How a Nanobody Meets the Active-Site Face of a Thioredoxin Domain

The starting design is a nanobody, a single antibody domain that reaches its target mainly through three loops, CDR1, CDR2 and CDR3. The target is a thioredoxin domain-containing protein, and the sequence used here may be only one domain of it. Both the structures and the binding outcomes described below were computed from models of the two chains together; none were measured in a laboratory.

Target sequence: MKFIKWALLFLALPFAAASQEDTSTLTKIGDQVPQFTFELEKGKTVNIADYKGKLILINLFATWCPPCNTELPLVQKQIWEKHQSNSNFAFFVFGREEGWEKLDPFKIQKGFTFPILPDLNRGIFSKFATQSIPRNIIVDESGKIIYQSIGFMAEEFAAMVKLIDTHLEKSQKAK
Starting nanobody sequence: DVQLQASGGGSVQAGGSLRLSCVASQNILRFYALGWYRQVPGSQRERVALIYSGSISYAGSVEGRFTISRDNAKNSIYLQMNNLKPEDSAVYYCRAEDFFEYWGQGTQVTVSS

Folding the sequences together gives this model.
Amino acid sequence: MKFIKWALLFLALPFAAASQEDTSTLTKIGDQVPQFTFELEKGKTVNIADYKGKLILINLFATWCPPCNTELPLVQKQIWEKHQSNSNFAFFVFGREEGWEKLDPFKIQKGFTFPILPDLNRGIFSKFATQSIPRNIIVDESGKIIYQSIGFMAEEFAAMVKLIDTHLEKSQKAK
Amino acid sequence: DVQLQASGGGSVQAGGSLRLSCVASQNILRFYALGWYRQVPGSQRERVALIYSGSISYAGSVEGRFTISRDNAKNSIYLQMNNLKPEDSAVYYCRAEDFFEYWGQGTQVTVSS
């Protein structure tokens, strides 16, 4: 009497399209955020290290970028308006290759209230990436990168919003 | 793959004019931004002119003197440079950007005083 135990071996079919590896991102999850200075206001230079102890969201964009322009109204409503008064949160939007003369009118025209700051020489962008925008980088209170994204995808954006909300809620409870 | 072929550089006296051309190997309607950049050795590339979403932007140093344009049928963008100054001397690059950045090879512009 033959009892054959059939274990269904699901051989995972290789995906016909290999996922494209990102070669444009220079930073890794778990790294310390690159050090840099920036103008917080015209004539006022600060260092990103001055914000250690806070959850930091860094957005890299350009005013002409269509997916950036889709994303930023959502950032205004779902992130900034919710957390702008939280002393444990800092947010900076850097305009790749753009200065105050382009960024200030853009901010006013769009009605954004978060900081939109120059990266005129790409000095900030080039520490994180070689190309492609928008980008979001989240840095924890110890200065460690805990999240990075490239481009705009609605599902990924929603997950990022939840990550920020959950992190800031935990930070309040741990006080 | 996207290729950009820039041409039209040369030498000219101050006050003169040049027209740069850039031909893309693909339909230029696919790109979010089309532009011209310039670079002097030892310096960063600077944006000179940009077309995006039906809008045009110029660097302040060239506004009123330079005109960017496009010809969709020829997959080309142009930079008309009038009233050239010695400080306009640089290697000029065309750039197209969608999710990726694509650069043409440079074309030298030399303006003598």

Residues are numbered sequentially along each chain, so the nanobody numbers do not follow an antibody numbering scheme. In the starting model, the nanobody sits over the target's Trp64, Pro66 and Pro67, part of the Trp-Cys-Pro-Pro-Cys motif typical of thioredoxin-like active sites. Tyr32 in CDR1 touches all three, while Ala33, Leu50 and Tyr52 also lie against Trp64. CDR3 covers a more polar area. There, the binder's Glu101 forms salt bridges with the target's Arg96 and Arg122 and also contacts Gln131, with a backbone hydrogen bond to that same residue. Phe99 makes a backbone hydrogen bond to Ser132 and rests its side chain against Ser132 and Ile150, and Phe100 touches Gln131. The binder's Arg95 and Glu97 pair with the target's Glu97 and Arg96, respectively. Each trial below was compared with the best sequence found up to that point, called the parent sequence.

Trial 1 placed tryptophan in place of Tyr32, in CDR1. Predicted affinity was higher, and the tryptophan version became the parent sequence. Tyrosine had touched the target's Trp64, Pro66 and Pro67, and tryptophan touched the same residues. The likely reason is size: a larger aromatic side chain can offer more nonpolar surface to a tryptophan and two prolines.

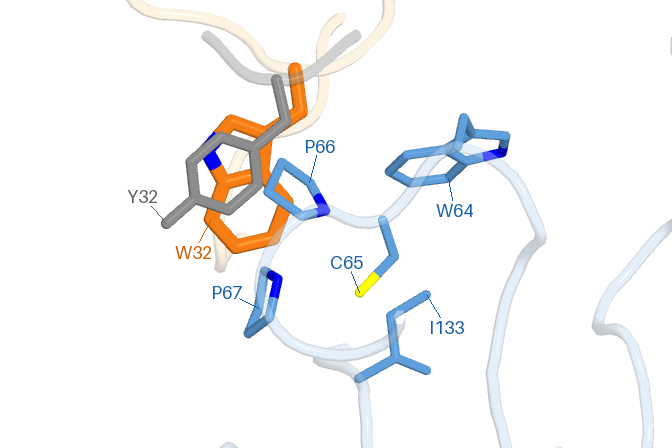
Tryptophan in place of Tyr32 (new side chain orange, old one gray), with the target's Trp64, Pro66 and Pro67 among the residues in blue. Each close-up shows one of several predicted models, with close polar atoms joined by dashes; the discussion ignores those that don't recur across predictions.

Trial 2 tested methionine in place of Phe99, in CDR3. The predicted affinity hardly moved, so the parent sequence kept its phenylalanine. The backbone hydrogen bond to the target's Ser132 survived the substitution, but the side-chain contacts with Ser132 and Ile150 did not. Phenylalanine's extra contact therefore seems to add little here, perhaps because the backbone bond does not depend on which of these side chains is present.

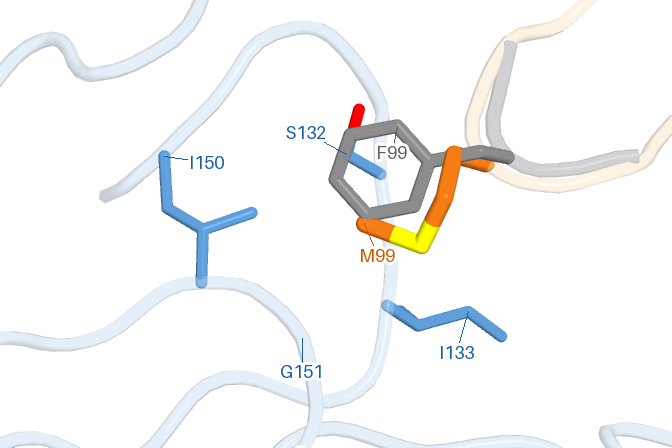
Methionine in place of Phe99, with the target's Ser132 and Ile150 among the residues shown.

Trial 3 put serine in place of Glu101, also in CDR3. The modelled interaction became far weaker, and the substitution was not kept. Glutamate had bridged to the target's Arg96 and Arg122 while its side chain lay against Gln131. Serine kept only the backbone hydrogen bond to Gln131. Elsewhere, the binder's Arg47 gained a side-chain hydrogen bond to the backbone of the target's Glu97, which evidently did not compensate. Serine is short and uncharged, so the loss of charge pairing with the arginines is the probable cause.

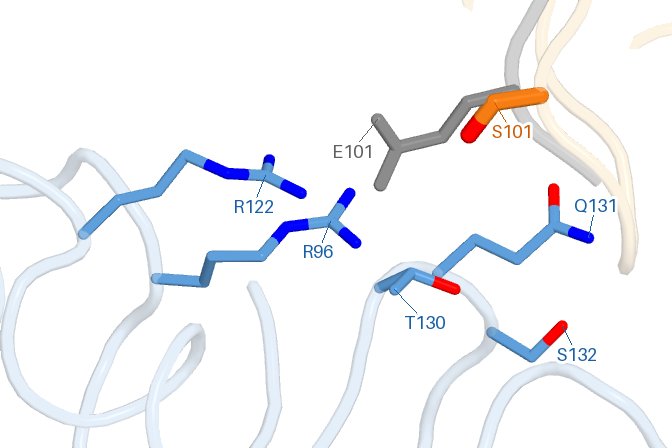
Serine in place of Glu101, with the target's Arg96, Arg122 and Gln131 among the residues shown.

Trial 4 combined proline in place of Ala33 with methionine in place of Phe99. Predicted affinity fell by a large margin, leaving the parent sequence unchanged. Alanine had rested against the target's Trp64, and phenylalanine had made the contacts described above, but the model could not place either new residue reliably. Because methionine alone had made little difference in this same parent, suspicion falls on the proline. Its ring restricts the backbone, which may have disturbed the loop, though the uncertain model cannot confirm this.

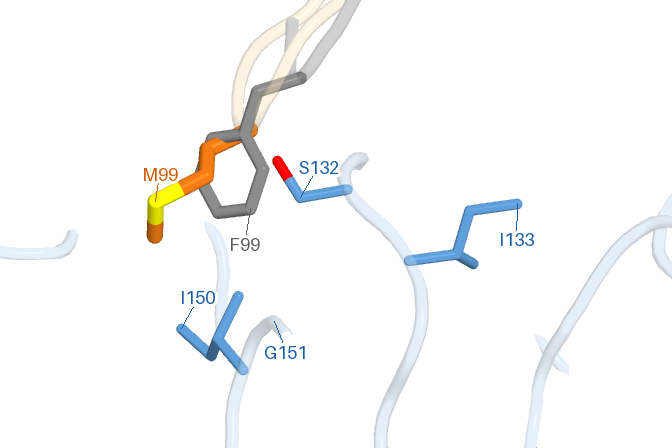
Methionine in place of Phe99, from the trial that also changed Ala33, with the target's Ser132 and Ile150 among the residues shown.

Trial 5 introduced glutamine in place of Leu29, in CDR1. The model predicted stronger binding, and glutamine joined tryptophan at position 32 in the parent sequence. Neither leucine nor glutamine made a lasting contact with the target. The one recorded gain was at a distance, where the binder's Arg47 formed a hydrogen bond to the backbone of the target's Glu97. That same bond had appeared in the much weaker serine variant at position 101, so it is not a convincing explanation by itself. The contacts leave this improvement largely unexplained.

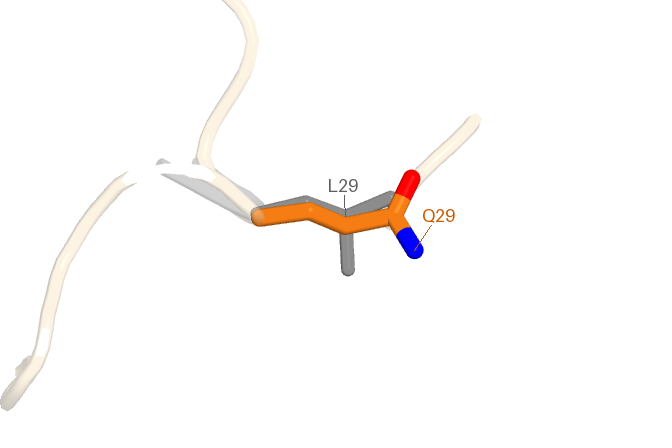
Glutamine in place of Leu29, with no target residue close enough to be drawn.

Trial 6 replaced Leu50, in CDR2, with tyrosine. Predicted affinity was lower, so leucine stayed. Both side chains touched the target's Trp64, which means that keeping this contact was not enough. Tyrosine is bulkier and carries a polar hydroxyl group, and one or both features may suit this spot less well than leucine does.

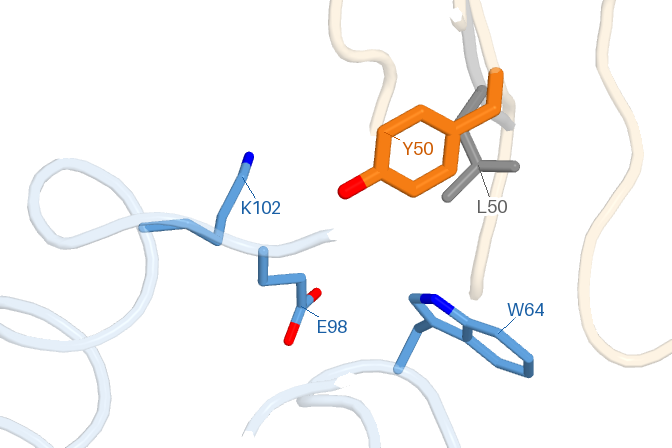
Tyrosine in place of Leu50, with the target's Trp64, Glu98 and Lys102.

Trial 7 paired glutamate in place of Ser57, in CDR2, with methionine in place of Phe99. The modelled interaction got stronger, and both substitutions entered the parent sequence. Serine had made no steady contact, whereas glutamate lay alongside the target's Lys102 and formed a salt bridge with it. Methionine again kept the backbone bond to Ser132 without phenylalanine's side-chain contacts, and Leu50 moved largely out of touch with Trp64. Since methionine alone had been nearly neutral in an earlier parent, the new pairing of opposite charges is the likelier source of the gain, although the glutamate was not tested alone.

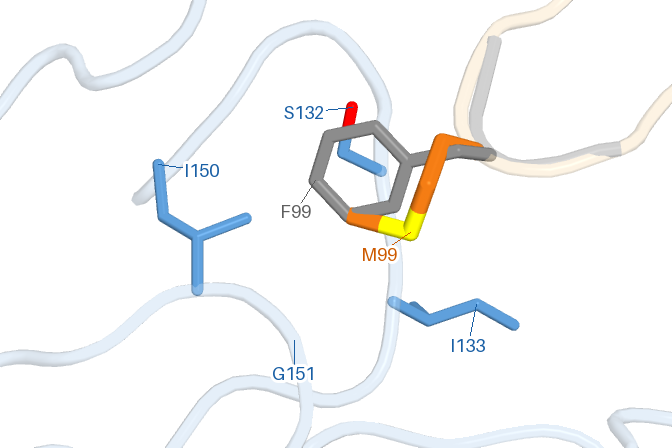
Methionine in place of Phe99, from the trial that also changed Ser57, with the target's Ser132 and Ile150 among the residues shown.

Trial 8 tried tyrosine in place of Phe100, in CDR3. Predicted affinity was essentially level, and the parent sequence was left as it was. Both aromatic side chains rested on the target's Gln131. Tyrosine adds only a hydroxyl group to phenylalanine's ring, and that group appears to have brought neither a clear benefit nor a clear cost.

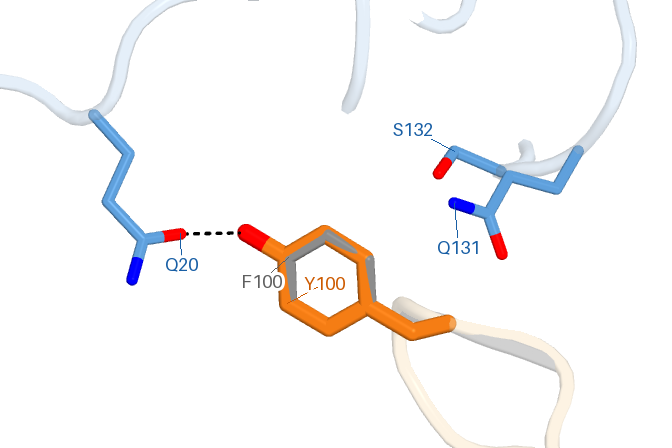
Tyrosine in place of Phe100, with the target's Gln20, Gln131 and Ser132.

Trial 9 combined leucine in place of Ala33 with threonine in place of Glu57. The predicted affinity was lower, and neither substitution was carried forward. Leucine still touched the target's Trp64, as alanine had. Threonine, being uncharged, could not maintain the salt bridge to Lys102 and kept only a marginal contact there. That loss offers a plausible reason for the decline, but the larger side chain at position 33 may also have contributed, and the trial cannot separate the two.

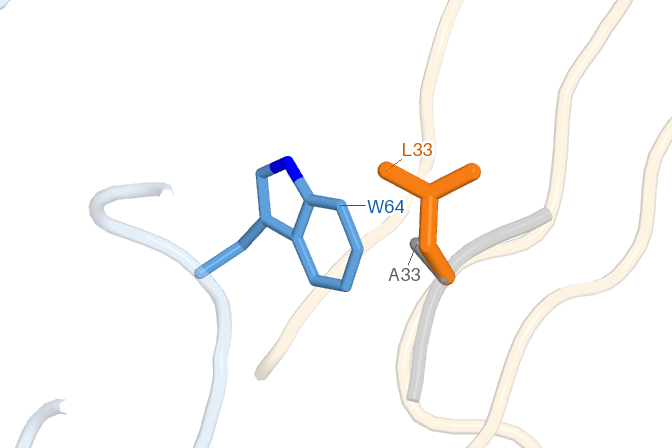
Leucine in place of Ala33, from the trial that also changed Glu57, with the target's Trp64.

Trial 10 joined aspartate in place of Glu57 with serine in place of Glu101. Binding was predicted to be weaker, so the parent sequence stood. Aspartate preserved the salt bridge to the target's Lys102 but lost the broader contact alongside it. Serine once more gave up the bridges to Arg96 and Arg122, keeping the backbone bond to Gln131. Leu50 regained its contact with Trp64, without rescuing the design. Serine at position 101 had already been costly alone, so the missing arginine pairing probably matters here too; the effect of aspartate remains unclear.

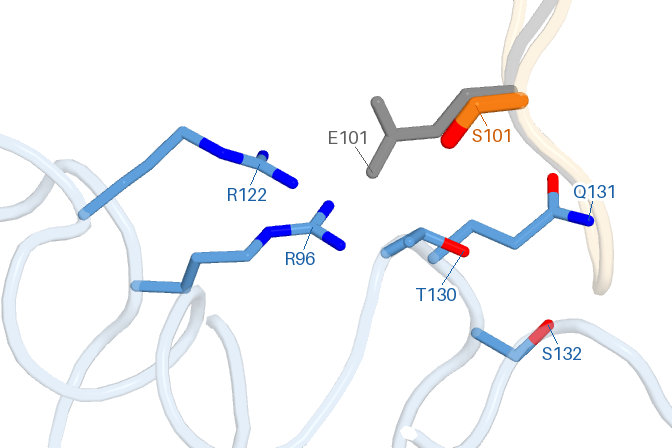
Serine in place of Glu101, from the trial that also changed Glu57, with the target's Arg96, Arg122 and Gln131 among the residues shown.

Trial 11 placed glutamate in place of Leu50. The modelled interaction weakened, and leucine was retained. In this parent, leucine only grazed the target's Trp64; glutamate made no steady contact at all. The hydrogen bond between the binder's Tyr37 and the target's Glu97 also disappeared. A charged side chain is a poor match for the largely nonpolar surface of a tryptophan, which may account for part of the drop.

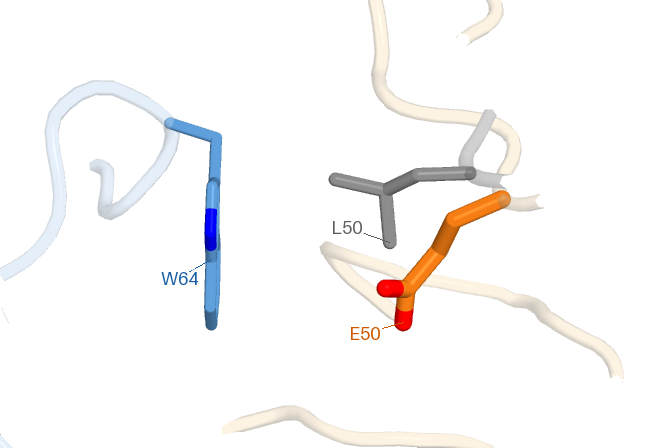
Glutamate in place of Leu50, with the target's Trp64.

Trial 12 tested asparagine in place of Asp98 together with phenylalanine in place of Met99. Predicted affinity stayed about the same, so the parent sequence did not change. Position 98 had no steady target contact with either residue. Phenylalanine restored the side-chain contacts with the target's Ser132 and Ile150, while the backbone bond to Ser132 was present throughout. The result agrees with the earlier sign that methionine and phenylalanine are nearly interchangeable here, though a small effect from asparagine could be hidden in the pair.

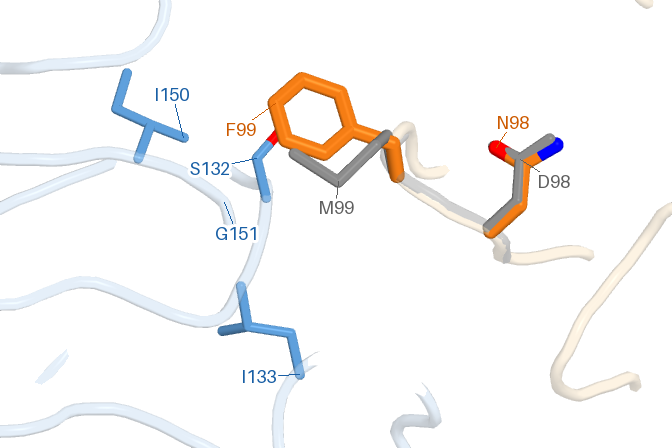
Phenylalanine in place of Met99 and asparagine in place of Asp98, with the target's Ser132 and Ile150 among the residues shown.

Trial 13 brought together isoleucine in place of Phe100 and aspartate in place of Glu101. Predicted affinity was far lower, and the parent sequence kept both original residues. Isoleucine retained only a slight contact with the target's Gln131. Aspartate still touched Gln131 and kept the backbone bond, but its salt bridges to Arg96 and Arg122 were gone. Aspartate has the same charge as glutamate on a shorter side chain, so reach may be the problem. How much the loss of the aromatic ring added is unknown.

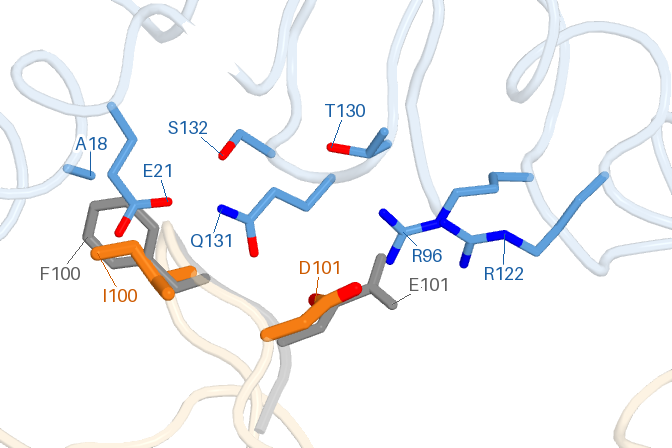
Aspartate in place of Glu101 and isoleucine in place of Phe100, with the target's Arg96, Arg122 and Gln131 among the residues shown.

Trial 14 put valine in place of Trp32. The model predicted much weaker binding, and tryptophan remained. Valine still reached the target's Trp64 and Pro66 but lost Pro67. Other parts of the binder gained contacts, with Arg47 forming a salt bridge to the target's Glu98 and Leu50 settling against Trp64, yet these did not offset the damage. Valine is small and not aromatic, so it probably covers this patch too thinly.

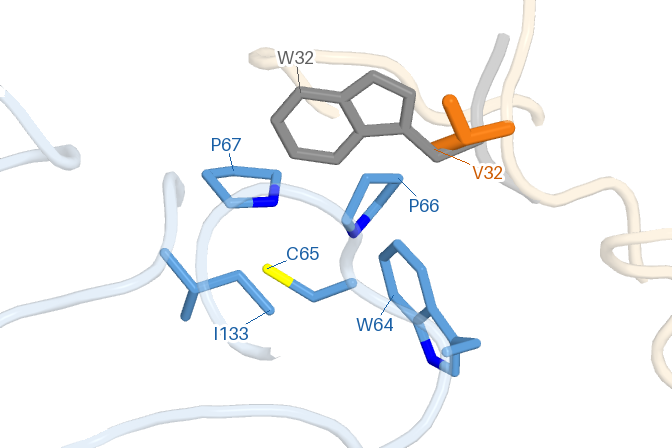
Valine in place of Trp32, with the target's Trp64, Pro66 and Pro67 among the residues shown.

Trial 15 combined glutamate in place of Leu50 with leucine in place of Glu101. Predicted affinity dropped sharply, and the parent sequence was unchanged. Glutamate again had no steady contact with the target. Leucine kept the backbone bond to Gln131 but, having no charge, could not bridge to Arg96 or Arg122. Hydrogen bonds from Tyr37 to the target's Glu97 and from Tyr52 to Lys102 were lost as well. Glutamate at position 50 had already weakened this parent by itself, and losing the arginine pairing probably deepened the fall.

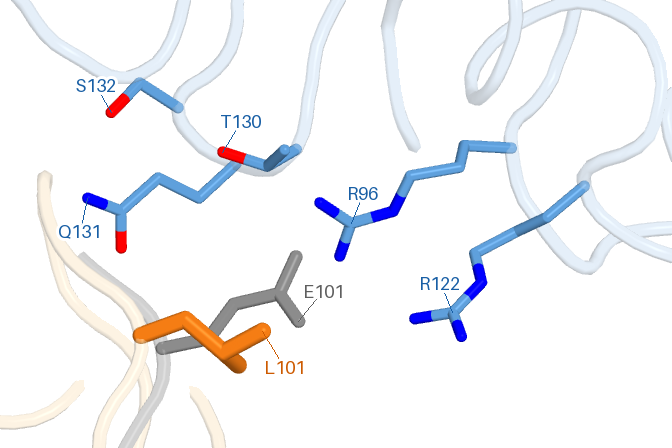
Leucine in place of Glu101, from the trial that also changed Leu50, with the target's Arg96, Arg122 and Gln131 among the residues shown.

The best design overall was therefore the parent sequence established in trial 7. It carries tryptophan at position 32, glutamine at 29, glutamate at 57 and methionine at 99, and its predicted affinity is far higher than that of the starting design.

Final nanobody sequence: DVQLQASGGGSVQAGGSLRLSCVASQNIQRFWALGWYRQVPGSQRERVALIYSGSIEYAGSVEGRFTISRDNAKNSIYLQMNNLKPEDSAVYYCRAEDMFEYWGQGTQVTVSS

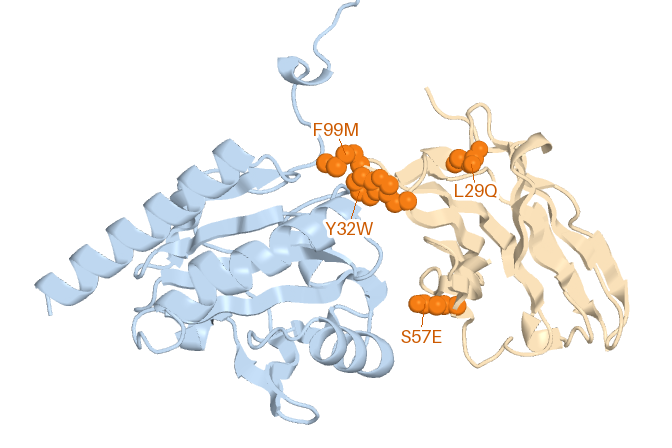
The whole final complex, with the target in pale blue, the binder in pale orange and the side chains that differ from the start as orange spheres.

The predictions favor a binder that combines a broad aromatic contact with well-placed negative charges. At position 32, facing the target's Trp64, Pro66 and Pro67, they favor tryptophan over tyrosine and strongly disfavor valine. At position 101, they favor glutamate, which can pair with Arg96 and Arg122. Serine was costly there alone, and aspartate and leucine appeared only in pairs that fared badly. Glutamate at position 57 looks useful opposite Lys102, although every change there was tested alongside another.

Near Trp64, leucine at position 50 is preferred to tyrosine or glutamate. Alanine at position 33 is the safer choice, since proline and leucine appeared only in weaker combinations. Position 99 accepts phenylalanine or methionine with little difference, and position 100 accepts phenylalanine or tyrosine, while isoleucine there is doubtful. Glutamine at position 29 is favored for reasons the contacts do not reveal. The binder's Arg95 and Glu97 also form salt bridges in the final model, but neither was varied, so their importance remains open. Above all, the predictions warn against giving up the charge pairing at position 101 or the large aromatic surface at position 32, because contacts gained elsewhere did not make up for either loss.